# Substitutions in a nanobody against a Sphingomonadaceae helix-turn-helix protein

The target was a helix-turn-helix protein from Sphingomonadaceae.

Target sequence: MDDVKVQVLPDGRVARADAAKFLGYQPKTLAEWHRLGKGPQSRMVGGRRFYHIDDLRTFAQGAAA

Starting nanobody, numbered sequentially along the chain: QVQLQESGGGLVQAGGSLRLSCAKSGRTLSINAMGWFRQAPGKEREFVAAIMRAAGFANYADSVKGRFTILRDKGMNTAYLQMNSLEPEDTAVYYCAASRGVRDLRRPSAFWGQGTQVTVSS

Structure prediction before any mutation:
Amino acid sequence: MDDVKVQVLPDGRVARADAAKFLGYQPKTLAEWHRLGKGPQSRMVGGRRFYHIDDLRTFAQGAAA
Amino acid sequence: QVQLQESGGGLVQAGGSLRLSCAKSGRTLSINAMGWFRQAPGKEREFVAAIMRAAGFANYADSVKGRFTILRDKGMNTAYLQMNSLEPEDTAVYYCAASRGVRDLRRPSAFWGQGTQVTVSS
């Protein structure tokens, strides 16, 4: 259905590169937002930063509303 | 330069329906959000609806939920606004907007159409 390919793990986790694709930004933009205390919620898992697909949707909805 | 062209506006009786269209043309850019805003005389421009390229979800203003539906084609070259159960308060100029990032529809970098008038008579 969706013409943008974003890998979502079975538990809903999305790596930074795919989160950036989902939102229409570069991965470094998401990294900068995190350093500035803004952007979608995320957490560290095994030394890597992940986003949950629901948090990405919430982030997008907040800007549009 | 991305260009946006709205169409489908007009005069309709209260309770009626209209479908607006917004066609994107011009330079090829990655557009990841499209949406609609409206401005009634003497009021500030307000958000109506947005749709994302990824994961085809849509957002709506509370005042139009359940009455309006935003749609898009697969390539994000056209967005539509199906407006049902129209009320006189929906009378406004409707503007299409497009942006690269999902948080950019309200920013100066967003692309805008020239607007189409929708008039709902009682």
């Amino acid at each position: 259905m969706d013409d943008v390919k974003v890998q979502v793990l079975p538990d809903g986790r999305v790596a930074r590169a795919d989160a950036a694709k989902f939102l229409g930004y570069q991965p470094k933009t998401l990294a900068e937002w995190h350093r500035l205390g803004k952007g979608p919620q995320s957490r560290m898992v095994g030394g890597r930063r992940f986003y949950h697909i629901d948090d990405l949707r919430t982030f997008a909805q907040g800007a549009a509303a | 330069q991305v260009q946006l062209q709205e169409s489908g506006g007009g005069l309709v009786q209260a309770g009626g329906s209209l479908r607006l269209s917004c066609a994107k043309s011009g330079r090829t850019l990655s557009i990841n959000a499209m949406g609609w805003f409206r401005q009634a005389p003497g009021k500030e421009r307000e958000f109506v609806a947005a749709i994302m390229r990824a994961a085809g979800f849509a957002n709506y203003a509370d005042s139009v939920k359940g009455r309006f539906t935003i749609l898009r084609d697969k390539g994000m070259n056209t967005a539509y606004l199906q407006m049902n159960s129209l009320e006189p308060e929906d009378t406004a100029v409707y503007y299409c907007a497009a942006s690269r990032g999902v948080r950019d529809l309200r920013r100066p970098s967003a692309f805008w159409g020239q607007g189409t008038q929708v008039t709902v008579s009682s």

All structures and outcomes here were computed rather than measured, with each effect judged by comparing predicted interfaces.

## Trial 1

The binder's asparagine 32 was changed to valine and arginine 103 to serine. Asn32, in CDR1, had rested on target Gly24; Arg103, in CDR3, had hydrogen-bonded with target Tyr25 and Phe59 and lain against Phe59 and Ala63. The pair probably left the binder holding the target far less tightly. No reliable pose emerged, and neither substitution could be blamed alone.

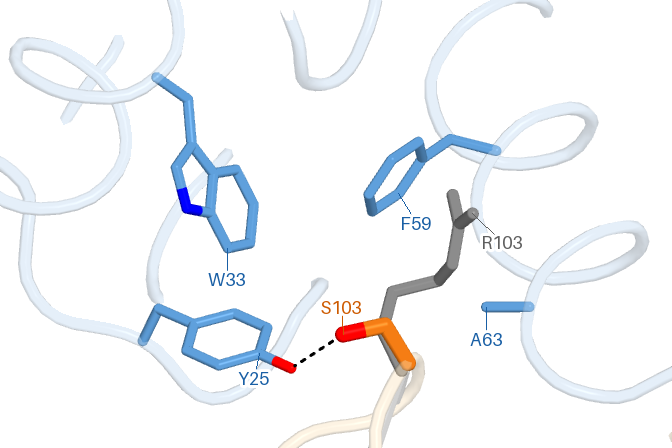
Arginine 103 to serine near target Tyr25, Trp33, Phe59 and Ala63, with the old side chain gray, the new one orange and target residues blue. Here and below, any dashes link polar atoms that lie close in one sampled model; the text follows the consensus of the predictions, so the two can differ.

## Trial 2

Binder glycine 101, in CDR3, became alanine. The glycine had grazed target Leu23, Gly24 and Tyr25. With alanine, the modelled complex seemed more loosely bound. Its pose was uncertain, but even a methyl group may crowd this turn or restrict its backbone.

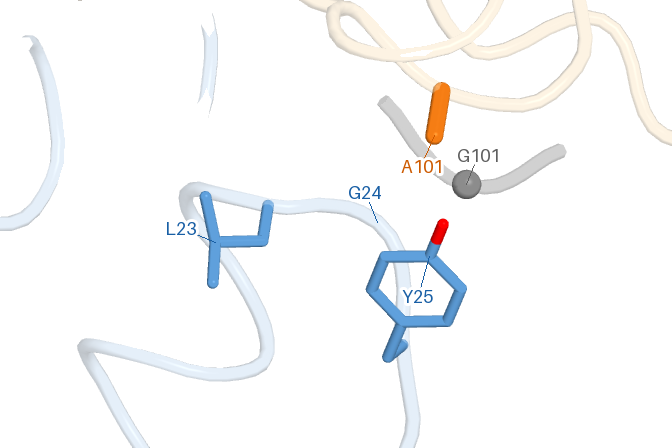
Glycine 101 to alanine, with target Leu23, Gly24 and Tyr25.

## Trial 3

Binder arginine 53, in CDR2, became leucine. It had formed a salt bridge with target Asp3 and leaned on Val4. Carrying leucine, the binder made a much weaker predicted interaction than the starting design, with no dependable pose. A purely hydrophobic side chain may suit the target's acidic N-terminus poorly.

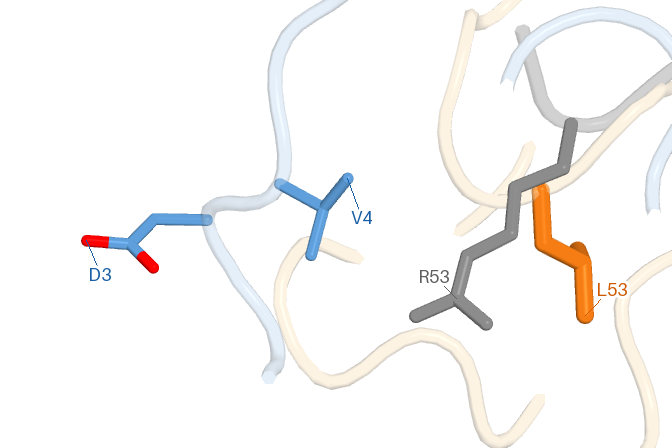
Arginine 53 to leucine, with target Asp3 and Val4.

## Trial 4

Binder valine 102 was changed to serine and arginine 103 to tyrosine. Val102 had shared a backbone hydrogen bond with target Leu23 and touched Leu23 and Ala60, while Arg103 engaged Tyr25, Phe59 and Ala63. In this variant, the binder's computed hold was far weaker, and its placement was unresolved. Lost hydrophobic packing or an awkward aromatic ring could have been responsible.

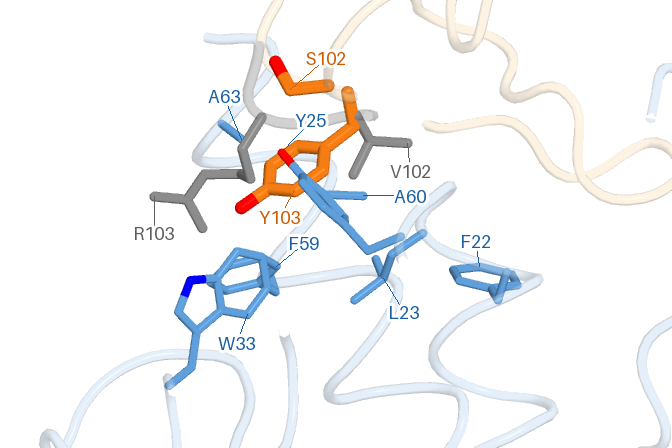
Valine 102 to serine and arginine 103 to tyrosine, with target Leu23, Tyr25, Phe59 and Ala60.

## Trial 5

Binder glycine 101, lying lightly against target Leu23 to Tyr25, became serine. With serine included, the binder was expected to fall far behind the starting design. No trustworthy pose was found. A small polar side chain did not help where alanine had failed, suggesting a problem of space or backbone geometry.

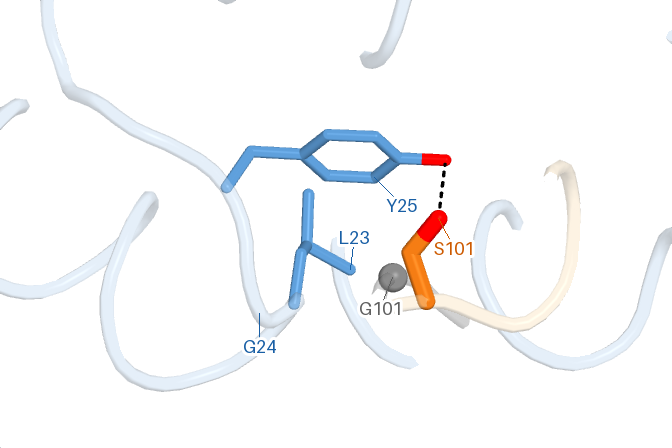
Glycine 101 to serine, with target Leu23, Gly24 and Tyr25.

## Trial 6

Binder alanine 55, in CDR2, became methionine. The alanine had touched target Phe22 and made a backbone hydrogen bond to Asp2. Methionine probably left the binder gripping the target more tightly, and this became the best design so far.

Met55 kept the Phe22 contact but not the hydrogen bond. Binder Arg53 exchanged its Asp3 salt bridge for packing on target Asp2 and a hydrogen bond to its backbone. Binder Arg72 lost its salt bridge to Asp2, and binder Phe57 left target Gln61. A longer, flexible side chain plausibly covered the hydrophobic surface around Phe22 well enough to outweigh these losses.

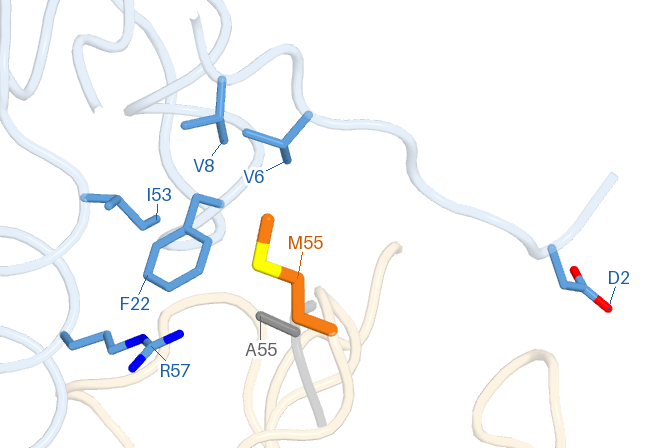
Alanine 55 to methionine, with target Asp2, Val6, Val8 and Phe22.

## Trial 7

On the Met55 design, binder glycine 101 became tyrosine, at the point where CDR3 skimmed target Leu23 to Tyr25. The modelled complex seemed far more loosely bound and had no convincing pose. A position that disfavored alanine presumably had little room for a ring.

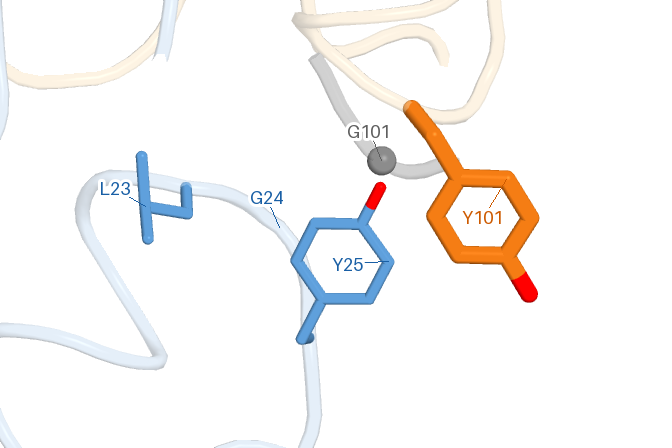
Glycine 101 to tyrosine, with target Leu23, Gly24 and Tyr25.

## Trial 8

In the binder's CDR3, arginine 100 was changed to leucine and aspartate 104 to glutamate. Arg100 had brushed target Leu23 and Gly24; Asp104 had hydrogen-bonded to Tyr25 and lain against it. The predicted interaction roughly matched that of the best design so far, and the pair was not kept.

Glu104 preserved both Tyr25 interactions, likely because it retained the carboxylate, while Leu100 only grazed Gly24. Binder Arg53 and Lys74 lost their packing on target Asp2 and Asp3, respectively.

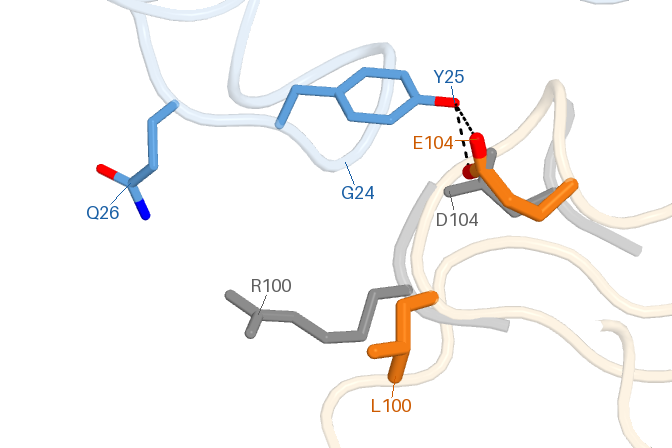
Arginine 100 to leucine and aspartate 104 to glutamate, with target Gly24, Tyr25 and Gln26.

## Trial 9

Binder asparagine 59 was changed to threonine and arginine 103 to valine. Asn59, in CDR2, had touched target Gln61. Arg103 had hydrogen-bonded with target Tyr25 and Phe59 and stretched along Phe59, Ala60, Gly62 and Ala63. In this variant the computed hold was stronger, and both substitutions were carried forward.

Thr59 still met Gln61. Val103 gave up the hydrogen bond to Phe59 but kept the backbone bond to Tyr25, and nestled against target Tyr25, Trp33 and Phe59, an aromatic cluster that should suit a compact hydrophobe. Binder Phe47, Met52 and Met55 gained contacts with target Ala65, Leu23 and Val6, respectively, while binder Val102 lost its packing on Leu23. This trial alone could not apportion the credit.

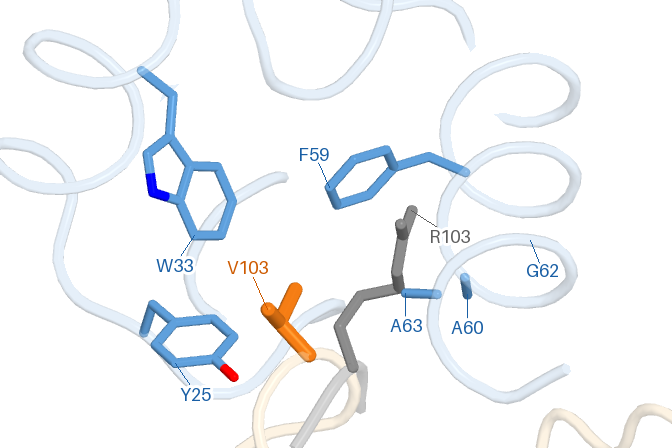
Arginine 103 to valine, with target Tyr25, Trp33, Phe59 and Ala63.

## Trial 10

Binder arginine 53 became proline. In the best design so far, it was again paired with target Asp3 and resting on Val4. With proline included, the binder was predicted to underperform by a wide margin. Pro53 kept the Val4 contact but lost the salt bridge, and its ring may also have strained CDR2.

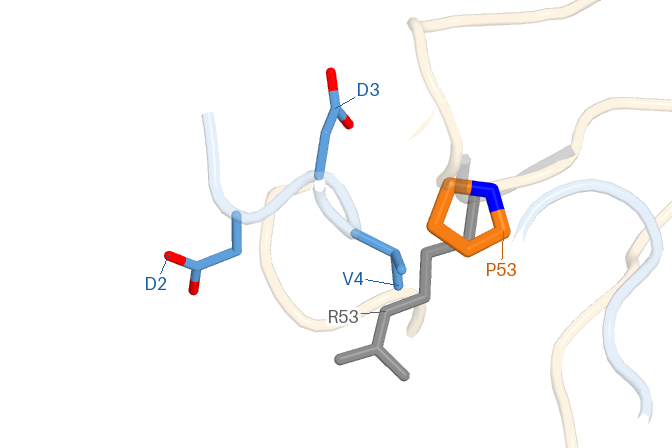
Arginine 53 to proline, with target Asp2, Asp3 and Val4.

## Trial 11

Binder arginine 100, which now lay against target Tyr25, became serine. This probably left the binder attached far less tightly, and no pose could be assigned with confidence. Since leucine had been tolerated in an earlier pair, side-chain bulk may have mattered more than charge.

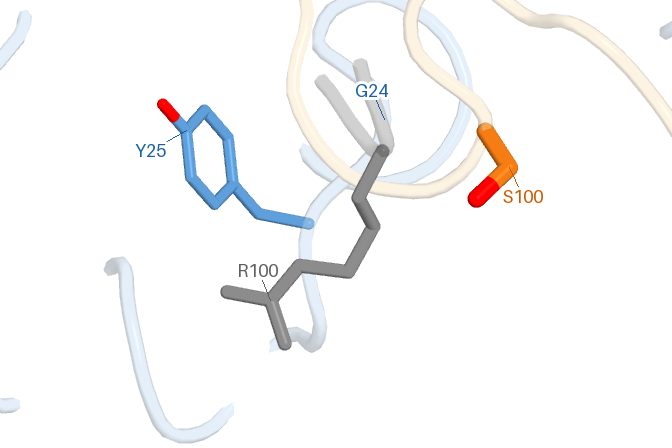
Arginine 100 to serine, with target Gly24 and Tyr25.

## Trial 12

Binder aspartate 104, hydrogen-bonded to target Tyr25 through both backbone and side chain, became tyrosine. With this substitution, the modelled complex seemed much more loosely bound. Tyr104 lost those bonds and hardly reached Tyr25. Taken with the earlier glutamate, this suggested a preference for a carboxylate.

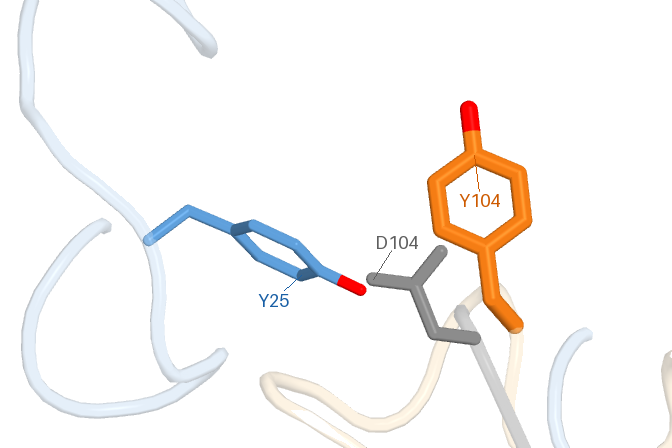
Aspartate 104 to tyrosine, with target Tyr25.

## Trial 13

Binder arginine 53 was changed to lysine and alanine 54 to glutamine. Arg53 had engaged target Asp3 and Val4, and Ala54 had sat against Val4 and Phe22. Carrying both, the binder formed a weaker predicted interaction than the best design so far.

Lys53 only brushed Asp3, while Gln54 left Val4 and touched target Val6, Lys21 and Phe22. Lysine may have lacked arginine's reach, or glutamine may have been too polar for this patch.

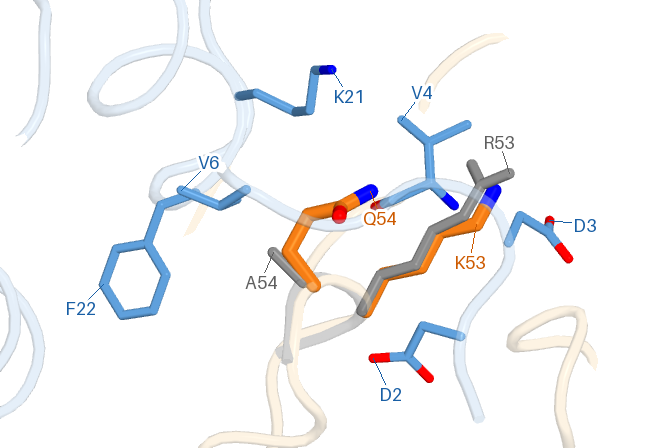
Arginine 53 to lysine and alanine 54 to glutamine, with target Asp3, Val4, Val6, Lys21 and Phe22.

## Trial 14

Binder threonine 59, resting on target Gln61, was returned to asparagine. In this variant, the computed hold was far weaker. Asn59 also touched Gln61, so the contacts did not explain the drop. The reversal did show that threonine mattered in the presence of Val103, perhaps because its branched side chain steadied the binder's strand.

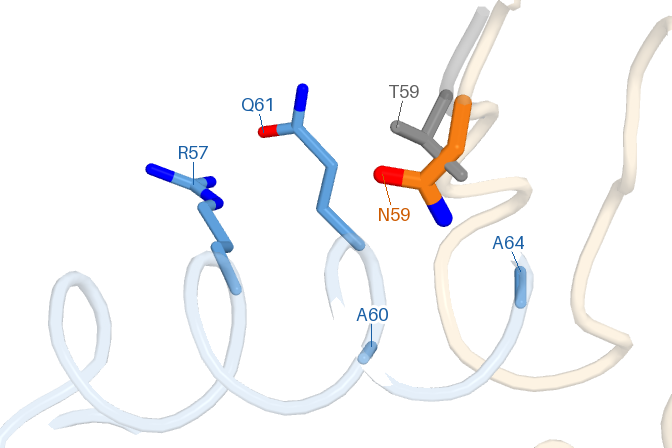
Threonine 59 to asparagine, with target Arg57, Ala60, Gln61 and Ala64.

## Trial 15

Binder glycine 101, whose backbone now hydrogen-bonded to target Tyr25, became glutamate. With glutamate included, the binder was expected to trail the best design so far by a long way, and it had no reliable pose. Like the other side chains tried here, it may have hindered the loop's close approach.

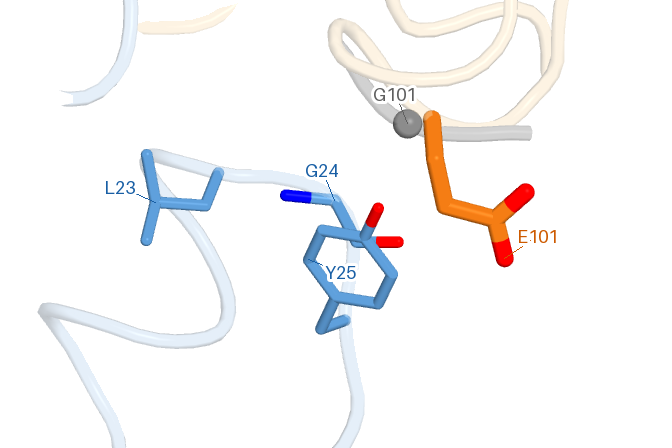
Glycine 101 to glutamate, with target Leu23, Gly24 and Tyr25.

## Trial 16

Binder methionine 52, in CDR2, became leucine. It had touched target Phe22, Leu23 and Ala60. Leucine probably made the binder hold the target more tightly, and it was carried forward.

Leu52 kept only the Phe22 contact, but binder Val102 regained its packing on target Leu23 and binder Arg72 formed a salt bridge with target Asp3. The shorter side chain may have let its neighbors settle into place.

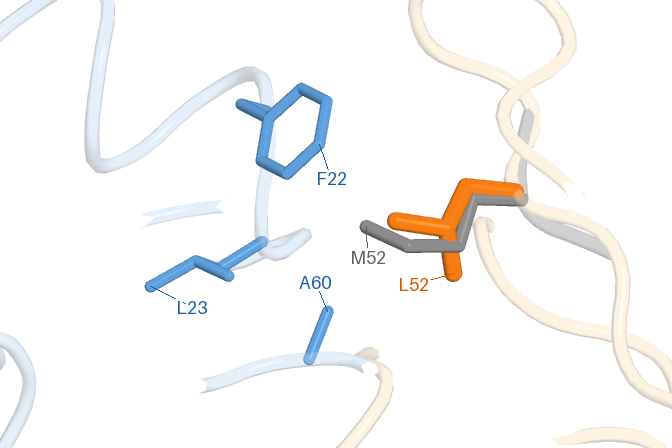
Methionine 52 to leucine, with target Phe22, Leu23 and Ala60.

## Trial 17

Binder leucine 52, set against target Phe22, became tryptophan. The modelled complex seemed far more loosely bound. Trp52 met target Ala60 and Ala64 instead of Phe22. Binder Gly101 lost its hydrogen bond to target Tyr25, and binder Arg106 its packing on Ala64, suggesting that the large ring displaced CDR3.

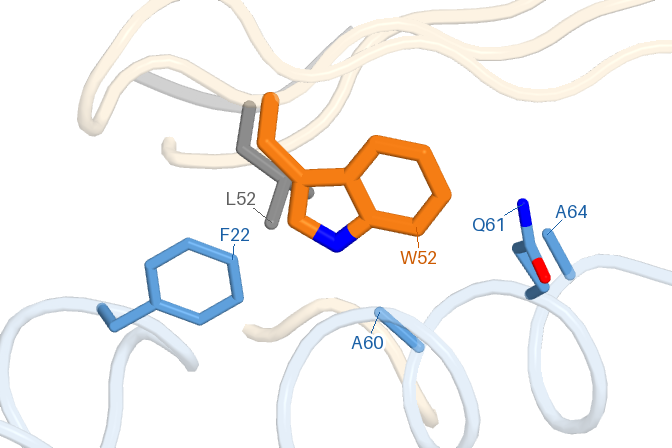
Leucine 52 to tryptophan, with target Phe22, Ala60, Gln61 and Ala64.

## Trial 18

Binder valine 103 became isoleucine. The valine had sat against target Tyr25, Trp33 and Phe59, with a backbone hydrogen bond to Tyr25. Carrying isoleucine, the binder made a weaker predicted interaction than the best design so far.

Ile103 kept all those contacts. Binder Val102 gained a backbone bond to Tyr25 and contact with target Ala63, but binder Asp104 no longer lay against Tyr25. The extra carbon may have nudged the loop out of a snug fit.

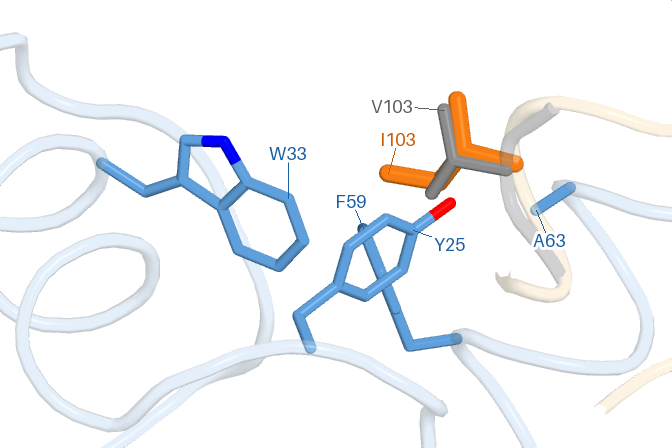
Valine 103 to isoleucine, with target Tyr25, Trp33, Phe59 and Ala63.

## Trial 19

Binder asparagine 32, resting on target Gly24, became serine. In this variant, the computed hold was far weaker and the pose uncertain. So modest a contact hardly explained the loss, though the amide may have helped organize the binder's loops.

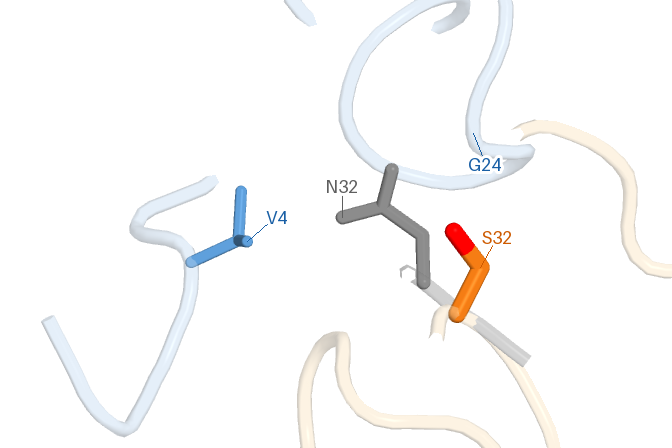
Asparagine 32 to serine, with target Val4 and Gly24.

## The resulting design and what the target wants

The best design overall came from trial 16. It combined methionine 52 to leucine, alanine 55 to methionine, asparagine 59 to threonine and arginine 103 to valine. Its interface was modelled with confidence, and it was predicted to bind far better than the starting nanobody.

Final sequence: QVQLQESGGGLVQAGGSLRLSCAKSGRTLSINAMGWFRQAPGKEREFVAAILRAMGFATYADSVKGRFTILRDKGMNTAYLQMNSLEPEDTAVYYCAASRGVVDLRRPSAFWGQGTQVTVSS

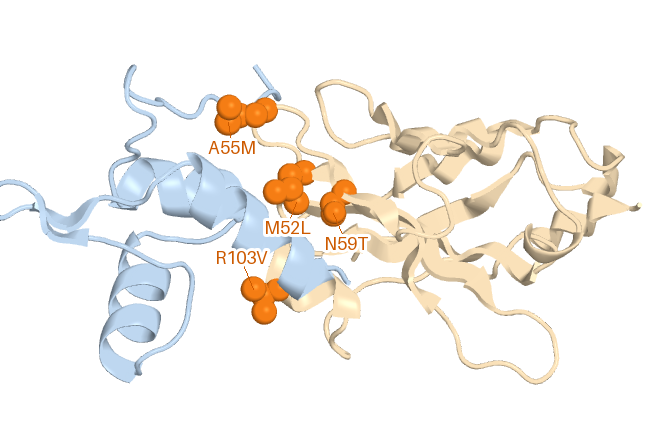
The final complex, with the target pale blue, the binder pale orange and the side chains that differ from the start as orange spheres.

The predictions favored a CDR3 lying close along target Leu23 to Tyr25, held largely by backbone hydrogen bonds. On the binder, that meant glycine at 101, valine at 102, a compact valine at 103 against target Tyr25, Trp33 and Phe59, and a carboxylate at 104 for Tyr25. Position 100 appeared to need some bulk.

Around target Phe22, they favored hydrophobic CDR2 residues: leucine at 52 and methionine at 55, alongside the original Ala54 and Phe57. Binder Thr59 was preferred against target Gln61, and Asn32 against Gly24. Arginine remained the choice at binder position 53, although in the final model it only rested on target Val4, with binder Arg72 supplying the salt bridge to Asp3. Binder Phe47 and Arg106, never varied, covered target Ala64 and Ala65.

The changes the predictions disfavored in the binder were every side chain tried at 101, large rings at 52 or 104, extra length on Val103, serine at 32 or 100, a return to asparagine at 59, and replacement of Arg53.